# Design review: a nanobody against a DUF192 domain-containing protein

Target, a DUF192 domain-containing protein from Cyanobacteriota (possibly a single domain of it): MLSALVLGAGCGPTPSTTEPPATTDNAPSTPTATETPMADPRGQQLAVTAVTTLGGEEIFLEVAATPQQQALGLMYRDALPSDRGMLFPMGRSRPVSFWMKNVPVALDMVFVHQGQIVGLIEAPPCTADPCPTYGPGSQLVDQVIELRAGRAAELGLAVGDEVVIREVGE

Starting nanobody (VHH): EVQLVESGGGVVQPGRSLRLSCAASGFDLRYFVMHWVRQAPGKGLEWIGNIDFDGDKKYNPSLKSLVTISRDDSTNTLYLQMNSLRAEDTAIYYCARADFNSPIPVYWGKGTLVTVSS

Here is the predicted structure of the unmutated complex.
């Protein structure tokens, strides 16, 4: 089910909420790359243009929209913050298998088809070739979300859970 | 619109060398694992080797001394150098591109025929 992707207003949302959410550290005017310094300059920082609610918590998603961005993914990056993930739109529903080549930390892989989780895998770093691949077998996938390792368990995620991804910002 | 077009096949005498090309379009080959695979008459697919986006090359151990994979990023072209060709190297040679974040080949060219006749 294609959920309602609502384009959020991109600029100046300083507005009406006088009470900050107590645990969010949304700094307006902060450049996208500043809240998690890169340890390895080969890693990419992508625009946060999507958000999802997982286990009752908002997770802001860097979107790997181009083939080059999807190929690099989270290679060379330290662990993501608890409120961040990377979204890989697959274009069309198909079986997928992801690997951990050049990823220095473990990740949780959340495999999604038609708004439902079809697979959940915690994958360790690959320390020697050939790197193994991870995926939900022959099941169709249209999106993949990667989170820091352990986050899926903290959020209580399970196969069959709904996932609604909303477009935000530009 | 991923396209892979192999070329450079033909008839060659045993002991000679041959270089195959694979012109890629619709994607930048630097960002994917690229494979060479062959299929001899009446046989299954035999993996030759690959090159990843770090430039690291891996080869089928039975072919390692006879083949070299390279790429030219400026022309988006993958190459297979084959040396000391034998009759058993007669096959259709395919290049293939892996999926995102994966070494698994999912897009294939049409292949180029190499015939080693003695």
């Amino acid at each position: 089910m294609l959920s309602a992707l609502v384009l959020g207003a991109g600029c100046g949302p300083t507005p009406s909420t006088t009470e900050p959410p107590a645990t969010t550290d949304n700094a307006p005017s902060t450049p996208t790359a500043t809240e998690t310094p890169m340890a390895d300059p080969r890693g990419q920082q992508l625009a946060v243009t999507a958000v999802t609610t997982l286990g009752g918590e908002e997770i802001f998603l860097e979107v790997a929209a181009t083939p080059q961005q999807q190929a690099l993914g989270l290679m060379y990056r330290d662990a993501l913050p608890s409120d961040r993930g990377m979204l890989f739109p697959m274009g069309r529903s198909r079986p997928v298998s992801f690997w951990m080549k050049n990823v220095p930390v473990a990740l949780d892989m959340v495999f999604v088809h038609q708004g439902q989780i079809v697979g959940l895998i915690e994958a360790p770093p690959c320390t020697a070739d050939p790197c193994p691949t991870y995926g939900p077998g022959s099941q169709l996938v249209d999106q993949v979300i990667e989170l820091r390792a352990g986050r899926a368990a903290e959020l209580g995620l399970a196969v069959g859970d709904e996932v609604v991804i909303r477009e935000v910002g530009e | 619109e991923v396209q892979l077009v192999e070329s450079g096949g033909g008839v060659v005498q045993p002991g000679r060398s041959l270089r195959l090309s694979c012109a890629a379009s619709g994607f930048d080959l630097r960002y994917f694992v690229m494979h060479w695979v062959r299929q001899a008459p009446g046989k299954g697919l035999e993996w030759i080797g690959n090159i990843d986006f770090d430039g690291d090359k891996k080869y089928n151990p039975s072919l390692k001394s006879l083949v070299t994979i390279s790429r030219d990023d400026s022309t988006n072209t993958l190459y297979l150098q084959m040396n000391s060709l034998r009759a058993e190297d007669t096959a259709i040679y395919y290049c293939a591109r892996a999926d995102f974040n994966s070494p698994i080949p999912v897009y294939w060219g049409k292949g180029t025929l190499v015939t080693v006749s003695s």

The site combined a helical stretch of the target, carrying Pro67, Gln68 and Gln70, with loops presenting the aromatic Phe98 and Trp99 and the charged Arg94, Lys101 and Asp129. The binder's CDR1 met the helical stretch and Trp99, CDR2 faced Lys101 and Asp129, and CDR3 reached from Gln70 to Thr133. Numbering runs sequentially along each chain and follows no antibody scheme.

All structures and binding outcomes here were computed, and none was measured. Each trial made one replacement in the reference, meaning the best design up to that point, and was compared with it.

## 1. Phe100Thr

Binder Phe100, in CDR3, lay against target Pro67 and Gln70. In the Phe100Thr variant, the binder's predicted hold on the target was stronger, and this became the reference. Thr100 kept only the Gln70 contact. A small polar side chain may have suited that glutamine better than a bulky ring did.

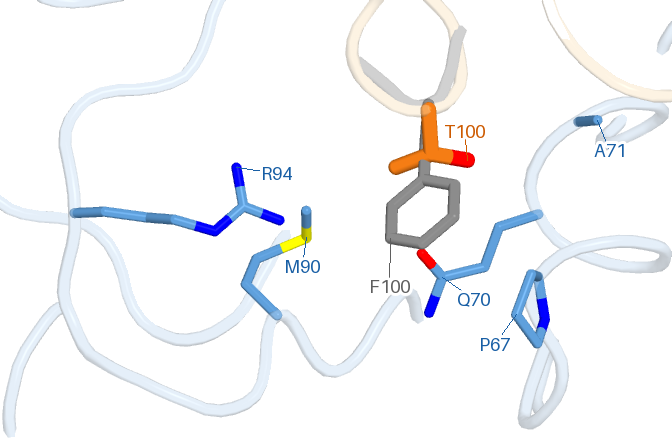
Phe100Thr with the old binder laid onto the new pose, showing the old side chain in gray, the new in orange, and target residues including Pro67 and Gln70 in blue. In every panel, a dashed line is a polar contact in that particular model; the text goes by what most predictions agree on, which may be fewer bonds.

## 2. Pro103Val

Pro103 in the binder's CDR3 rested on target Trp99 and Thr133. Pro103Val was predicted to make the nanobody bind far worse and was dropped. The variant could not be placed reliably on the target. Proline restricts the backbone and often stacks against tryptophan, so valine may have cost both loop shape and fit.

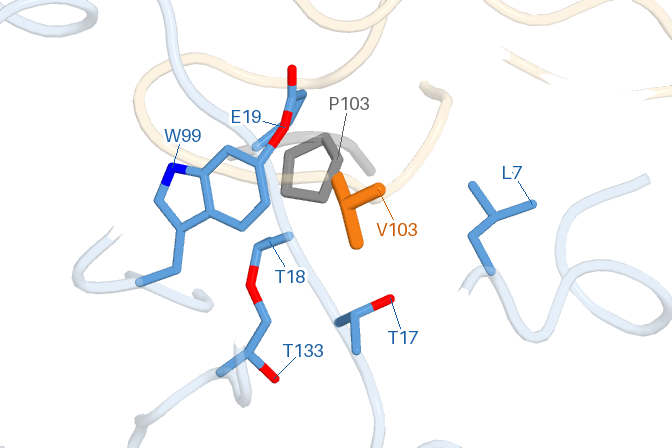
Pro103Val, with target residues including Trp99 and Thr133.

## 3. Tyr31Trp

Binder Tyr31, in CDR1, touched target Gln68. Predicted binding strength for the Tyr31Trp variant was higher than for the reference, and the replacement was carried forward. Trp31 covered target Pro67 as well as Gln68, suggesting that the larger ring made better use of the helical surface. The binder also shifted, and its Asp56 gained a salt bridge to target Lys101, which may have contributed.

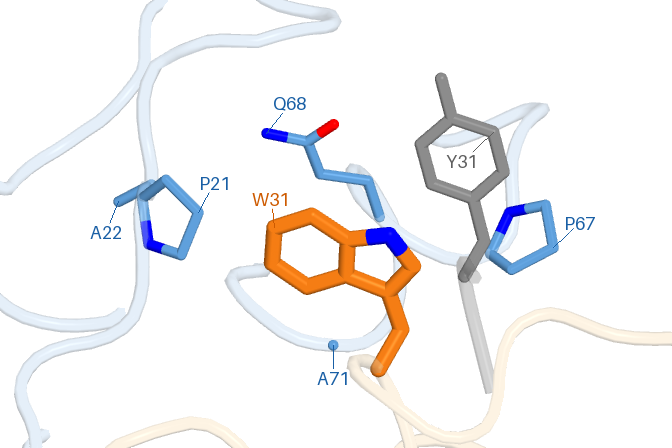
Tyr31Trp, shown with target Pro67, Gln68 and Ala71.

## 4. Asp99Glu

Asp99 in the binder's CDR3 formed a salt bridge with target Arg94. With Asp99Glu, the modelled hold on the target was weaker, so aspartate stayed. Glu99 kept the bridge and also lay against Arg94, while the binder moved. With the charge unchanged, the extra methylene probably made the spacing less favorable.

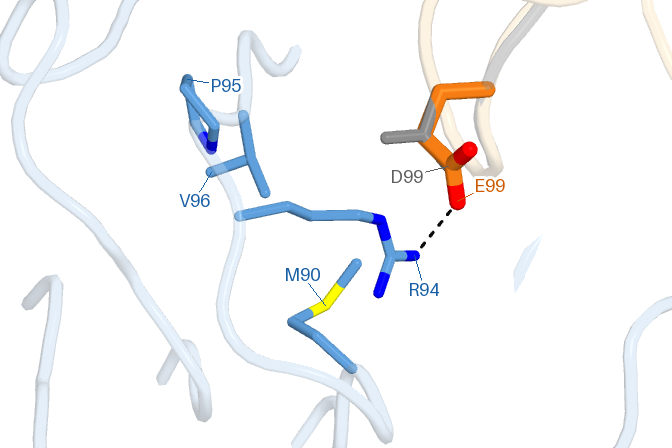
Asp99Glu, with target Met90, Arg94, Pro95 and Val96.

## 5. Asn101Ile

Binder Asn101, in CDR3, contacted target Phe98 and shared a backbone-to-backbone hydrogen bond with target Trp99. Asn101Ile made predicted binding far worse and was set aside. In a shifted pose, Ile101 kept both interactions and added target Gln70 and Phe88, while binder Thr100 reached target Pro67. The added contacts did not explain the loss. A branched, wholly nonpolar side chain may have been a poor match for partly polar surroundings.

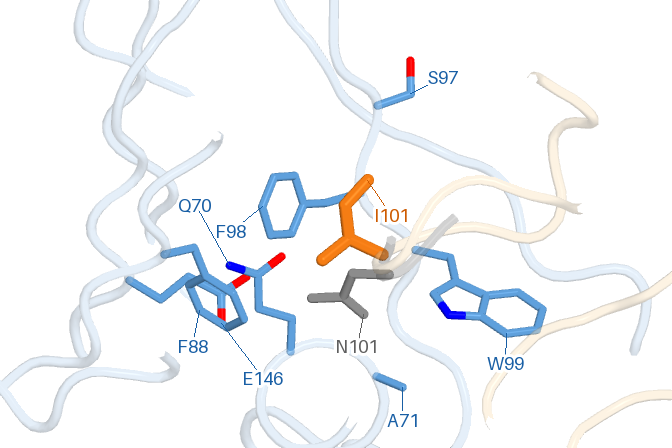
Asn101Ile among target Gln70, Phe88, Phe98, Trp99 and Glu146.

## 6. Pro103Ile

This trial put isoleucine in place of binder Pro103, the neighbor of target Trp99 and Thr133. Computed binding strength for Pro103Ile was far lower than for the reference, which kept its proline. As with valine, no dependable binding arrangement emerged. Hydrophobicity alone apparently could not stand in for proline's ring and backbone constraint.

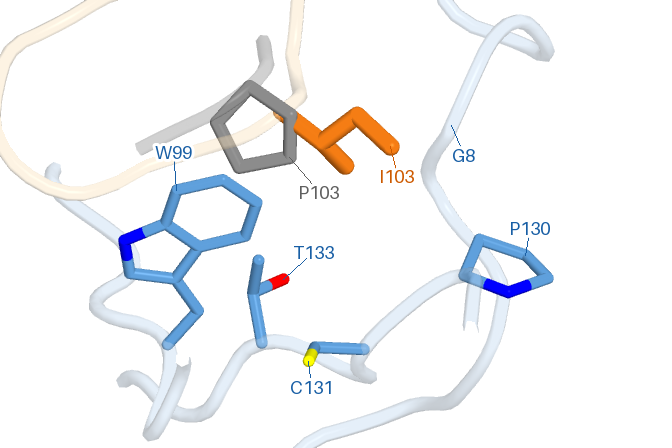
Pro103Ile, with target Trp99, Pro130, Cys131 and Thr133.

## 7. Arg30Lys

Arg30 in the binder's CDR1 had no consistent contact with the target. In the Arg30Lys variant, the predicted hold was weaker, and arginine was retained. Lys30 found no lasting partner either. As the pose changed, binder Phe32 met target Ala71 and binder Asn101 gained a backbone hydrogen bond to target Trp99. These contacts did not account for the decline.

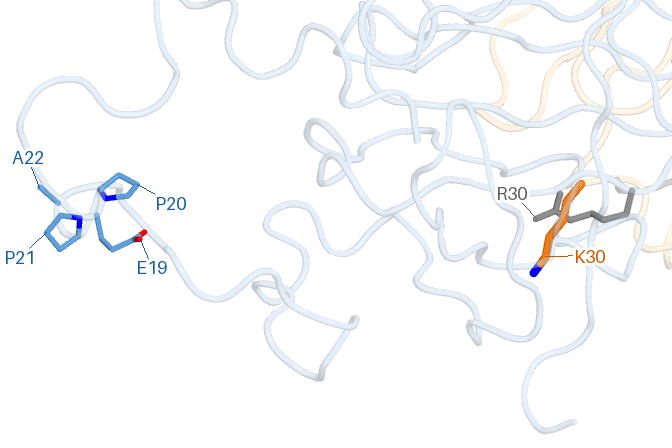
Arg30Lys, shown with target Glu19, Pro20, Pro21 and Ala22.

## 8. Asp52Glu

Binder Asp52, in CDR2, made a salt bridge with target Lys101. Asp52Glu was predicted to make the nanobody bind better and joined the reference. Glu52 preserved the bridge and also leaned on target Trp99, although the accompanying shift cost binder Asp54 its hydrogen bond to target Asn102. The same lengthening that was unfavorable at binder position 99 seemed useful here, perhaps because it brought an aromatic surface within reach.

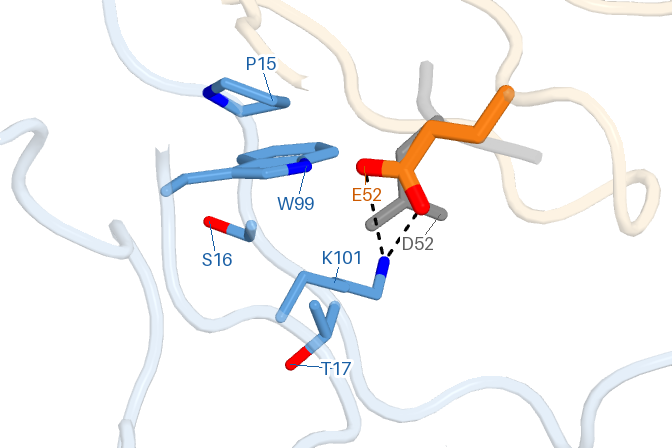
Asp52Glu, with target residues including Trp99 and Lys101.

## 9. Ser102Gly

Ser102 in the binder's CDR3 only grazed target Ser97, Trp99 and Thr133. Predicted binding strength for Ser102Gly fell far below that of the reference, so serine stayed. Gly102 remained in faint contact with Ser97 and Trp99, but the pose moved and binder Trp31 lost a contact with target Ala71. The serine had hydrogen-bonded to the backbone of target Ser97 in the starting model, so its hydroxyl may have helped position the loop.

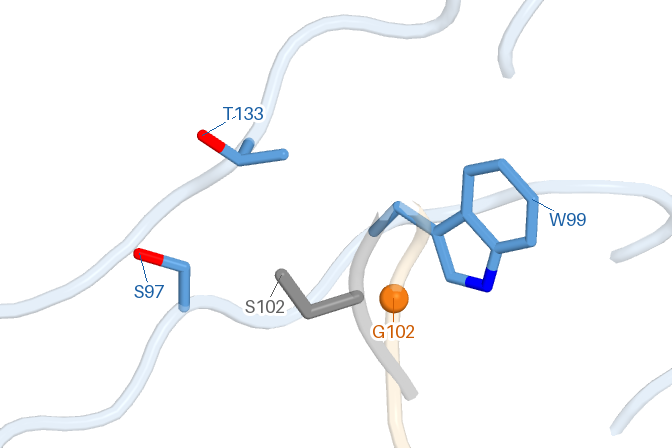
Ser102Gly, with target Ser97, Trp99 and Thr133.

## 10. Ser102Ala

Alanine next replaced binder Ser102, with its light contacts to target Ser97, Trp99 and Thr133. In the Ser102Ala variant, the modelled hold was far weaker, and the reference stood. No trustworthy placement was obtained. Alanine removes the hydroxyl without adding glycine's flexibility, so the two trials together pointed to the hydroxyl as the likely requirement.

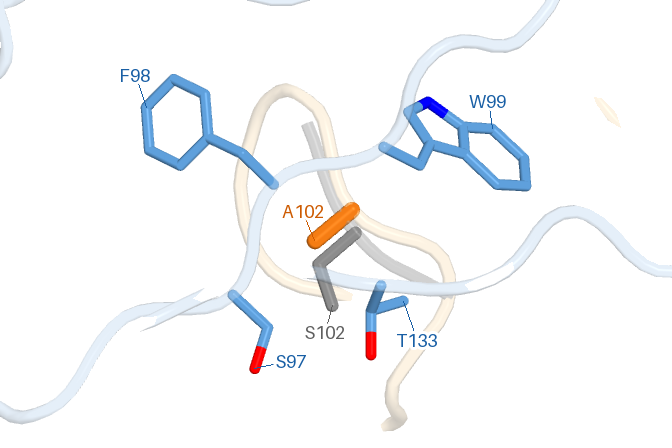
Ser102Ala, shown with target Ser97, Phe98, Trp99 and Thr133.

## 11. Val106Ile

Binder Val106, in CDR3, had no regular partner on the target. Val106Ile left predicted binding about the same and was not adopted. The pose shifted, but Ile106 likewise made no sustained contact. One extra carbon at a position that did not engage the target probably had little to offer.

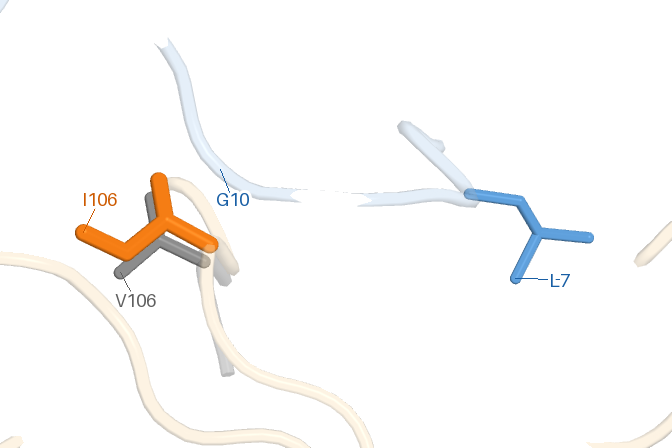
Val106Ile, with target Leu7 and Gly10.

## 12. Asp54His

In the reference, Asp54 of the binder's CDR2 just brushed target Asn102. Computed binding strength for Asp54His seemed level with the reference, which was kept. His54 lightly touched target Pro13 and Asn102. In the altered pose, binder Trp31 left target Ala71, and binder Asp56 lost both its bridge to target Lys101 and its closeness to the like-charged target Asp129. The lost attraction and relieved repulsion may have roughly cancelled.

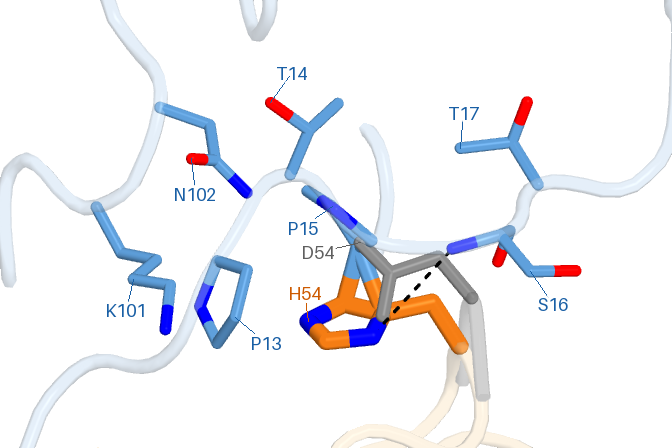
Asp54His, with target residues including Pro13, Lys101 and Asn102.

## 13. Phe32Ile

Binder Phe32, in CDR1, made marginal contact with target Pro67. With Phe32Ile, the predicted hold on the target was far weaker, and the replacement was discarded. Ile32 had no stable contact. The binder moved so that its Trp31 lost target Pro67 and Ala71, while its Thr100 gained contact with target Gln70. The phenyl ring may therefore have mattered mainly as a support for the neighboring tryptophan.

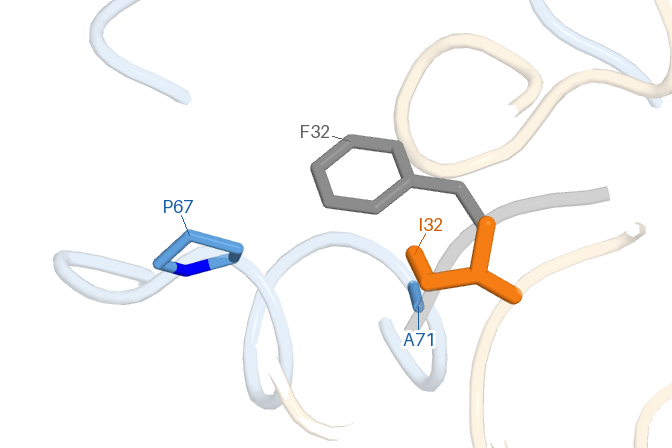
Phe32Ile, with target Pro67 and Ala71.

## 14. Asn101Ser

Binder Asn101 now hydrogen-bonded to the backbone of target Gln70, besides touching target Phe98 and pairing backbones with target Trp99. Asn101Ser was predicted to make the nanobody bind worse and was not kept. Ser101 preserved all three interactions, but binder Trp31 lost target Ala71 as binder Thr100 settled against Gln70. The shorter side chain may have needed a less favorable pose to make the same bonds.

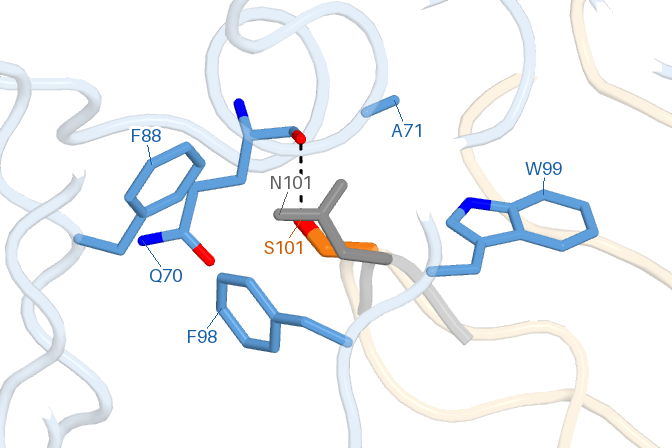
Asn101Ser among target Gln70, Ala71, Phe88, Phe98 and Trp99.

## 15. Lys58Ser

Lys58 in the binder's CDR2 lay against target Asp129. Predicted binding strength for Lys58Ser was lower than for the reference, so lysine remained. Ser58 made no persistent contact, and in the shifted pose binder Asp56 lost its bridge to target Lys101 along with its proximity to Asp129. The long, positive lysine plausibly helped hold this acidic loop beside an acidic target residue.

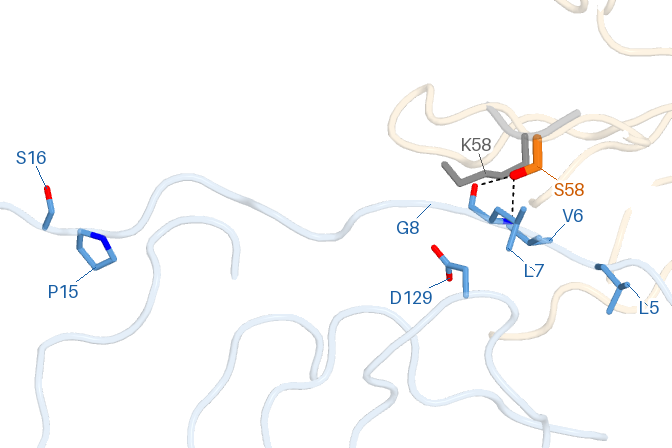
Lys58Ser, with target residues including Pro15, Ser16 and Asp129.

## 16. Asn101Arg

Arginine replaced binder Asn101, which touched target Phe98 and bonded to the backbones of target Gln70 and Trp99. In the Asn101Arg variant, the predicted hold was stronger, and it became the reference. Arg101 lay along target Gln70, Phe88 and Phe98, kept the backbone pairing with Trp99, made a further hydrogen bond to that backbone, and formed a salt bridge with target Glu146. The pose shifted, and binder Ile104 lost contact with target Thr133. Isoleucine had touched the same glutamine and phenylalanines, so the difference probably lay in arginine's flexible stem and charged tip.

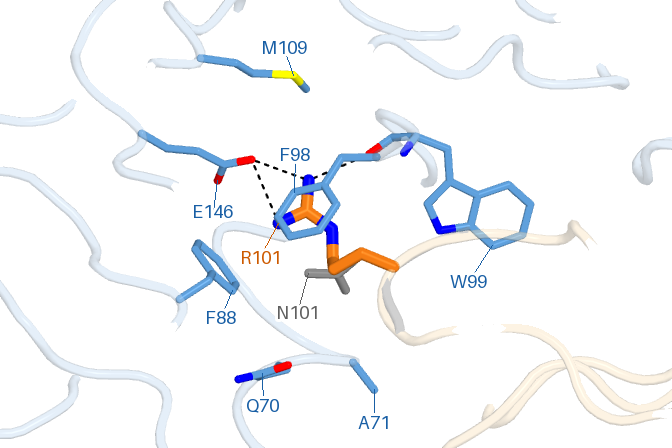
Asn101Arg among target Gln70, Phe88, Phe98, Trp99, Met109 and Glu146.

## The best design and what the target favored

The best design carried Tyr31Trp, Asp52Glu, Phe100Thr and Asn101Arg. It was predicted to bind far better than the start, and its interface was modelled with confidence.

Final sequence: EVQLVESGGGVVQPGRSLRLSCAASGFDLRWFVMHWVRQAPGKGLEWIGNIEFDGDKKYNPSLKSLVTISRDDSTNTLYLQMNSLRAEDTAIYYCARADTRSPIPVYWGKGTLVTVSS

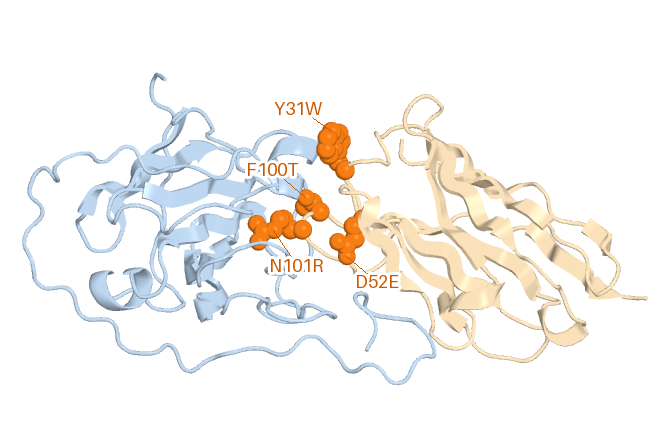
The whole final complex, with the target in pale blue, the binder in pale orange and the side chains that differ from the start as orange spheres.

In the binder's CDR3, the predictions favored a long, positive side chain at position 101, able to pass target Phe88 and Phe98 and reach Glu146. They preferred threonine to phenylalanine at 100, where it hydrogen-bonded to target Gln70 in the final model, and the shorter acid at 99, opposite target Arg94. Binder Ser102 and Pro103 tolerated none of the replacements tried, suggesting a need for a hydroxyl and a rigid ring beside target Trp99.

In CDR1, the predictions favored a broad aromatic at 31 over target Pro67, Gln68 and Ala71, with phenylalanine next to it at 32. In CDR2, they favored complementary charges with enough reach: glutamate at 52 for target Lys101 and lysine at 58 for target Asp129. Binder Val33 and Phe53 supplied hydrophobic contacts but were never varied, while positions 54 and 106 each accepted one replacement without predicted gain.

The replacements most worth avoiding, by these predictions, were isoleucine at 32 or 101, glycine or alanine at 102, and valine or isoleucine at 103. Lysine at 30, glutamate at 99 and serine at 58 or 101 carried smaller but clear penalties. Sparse contact did not make a position safe to change, as binder Arg30, Phe32 and Ser102 showed.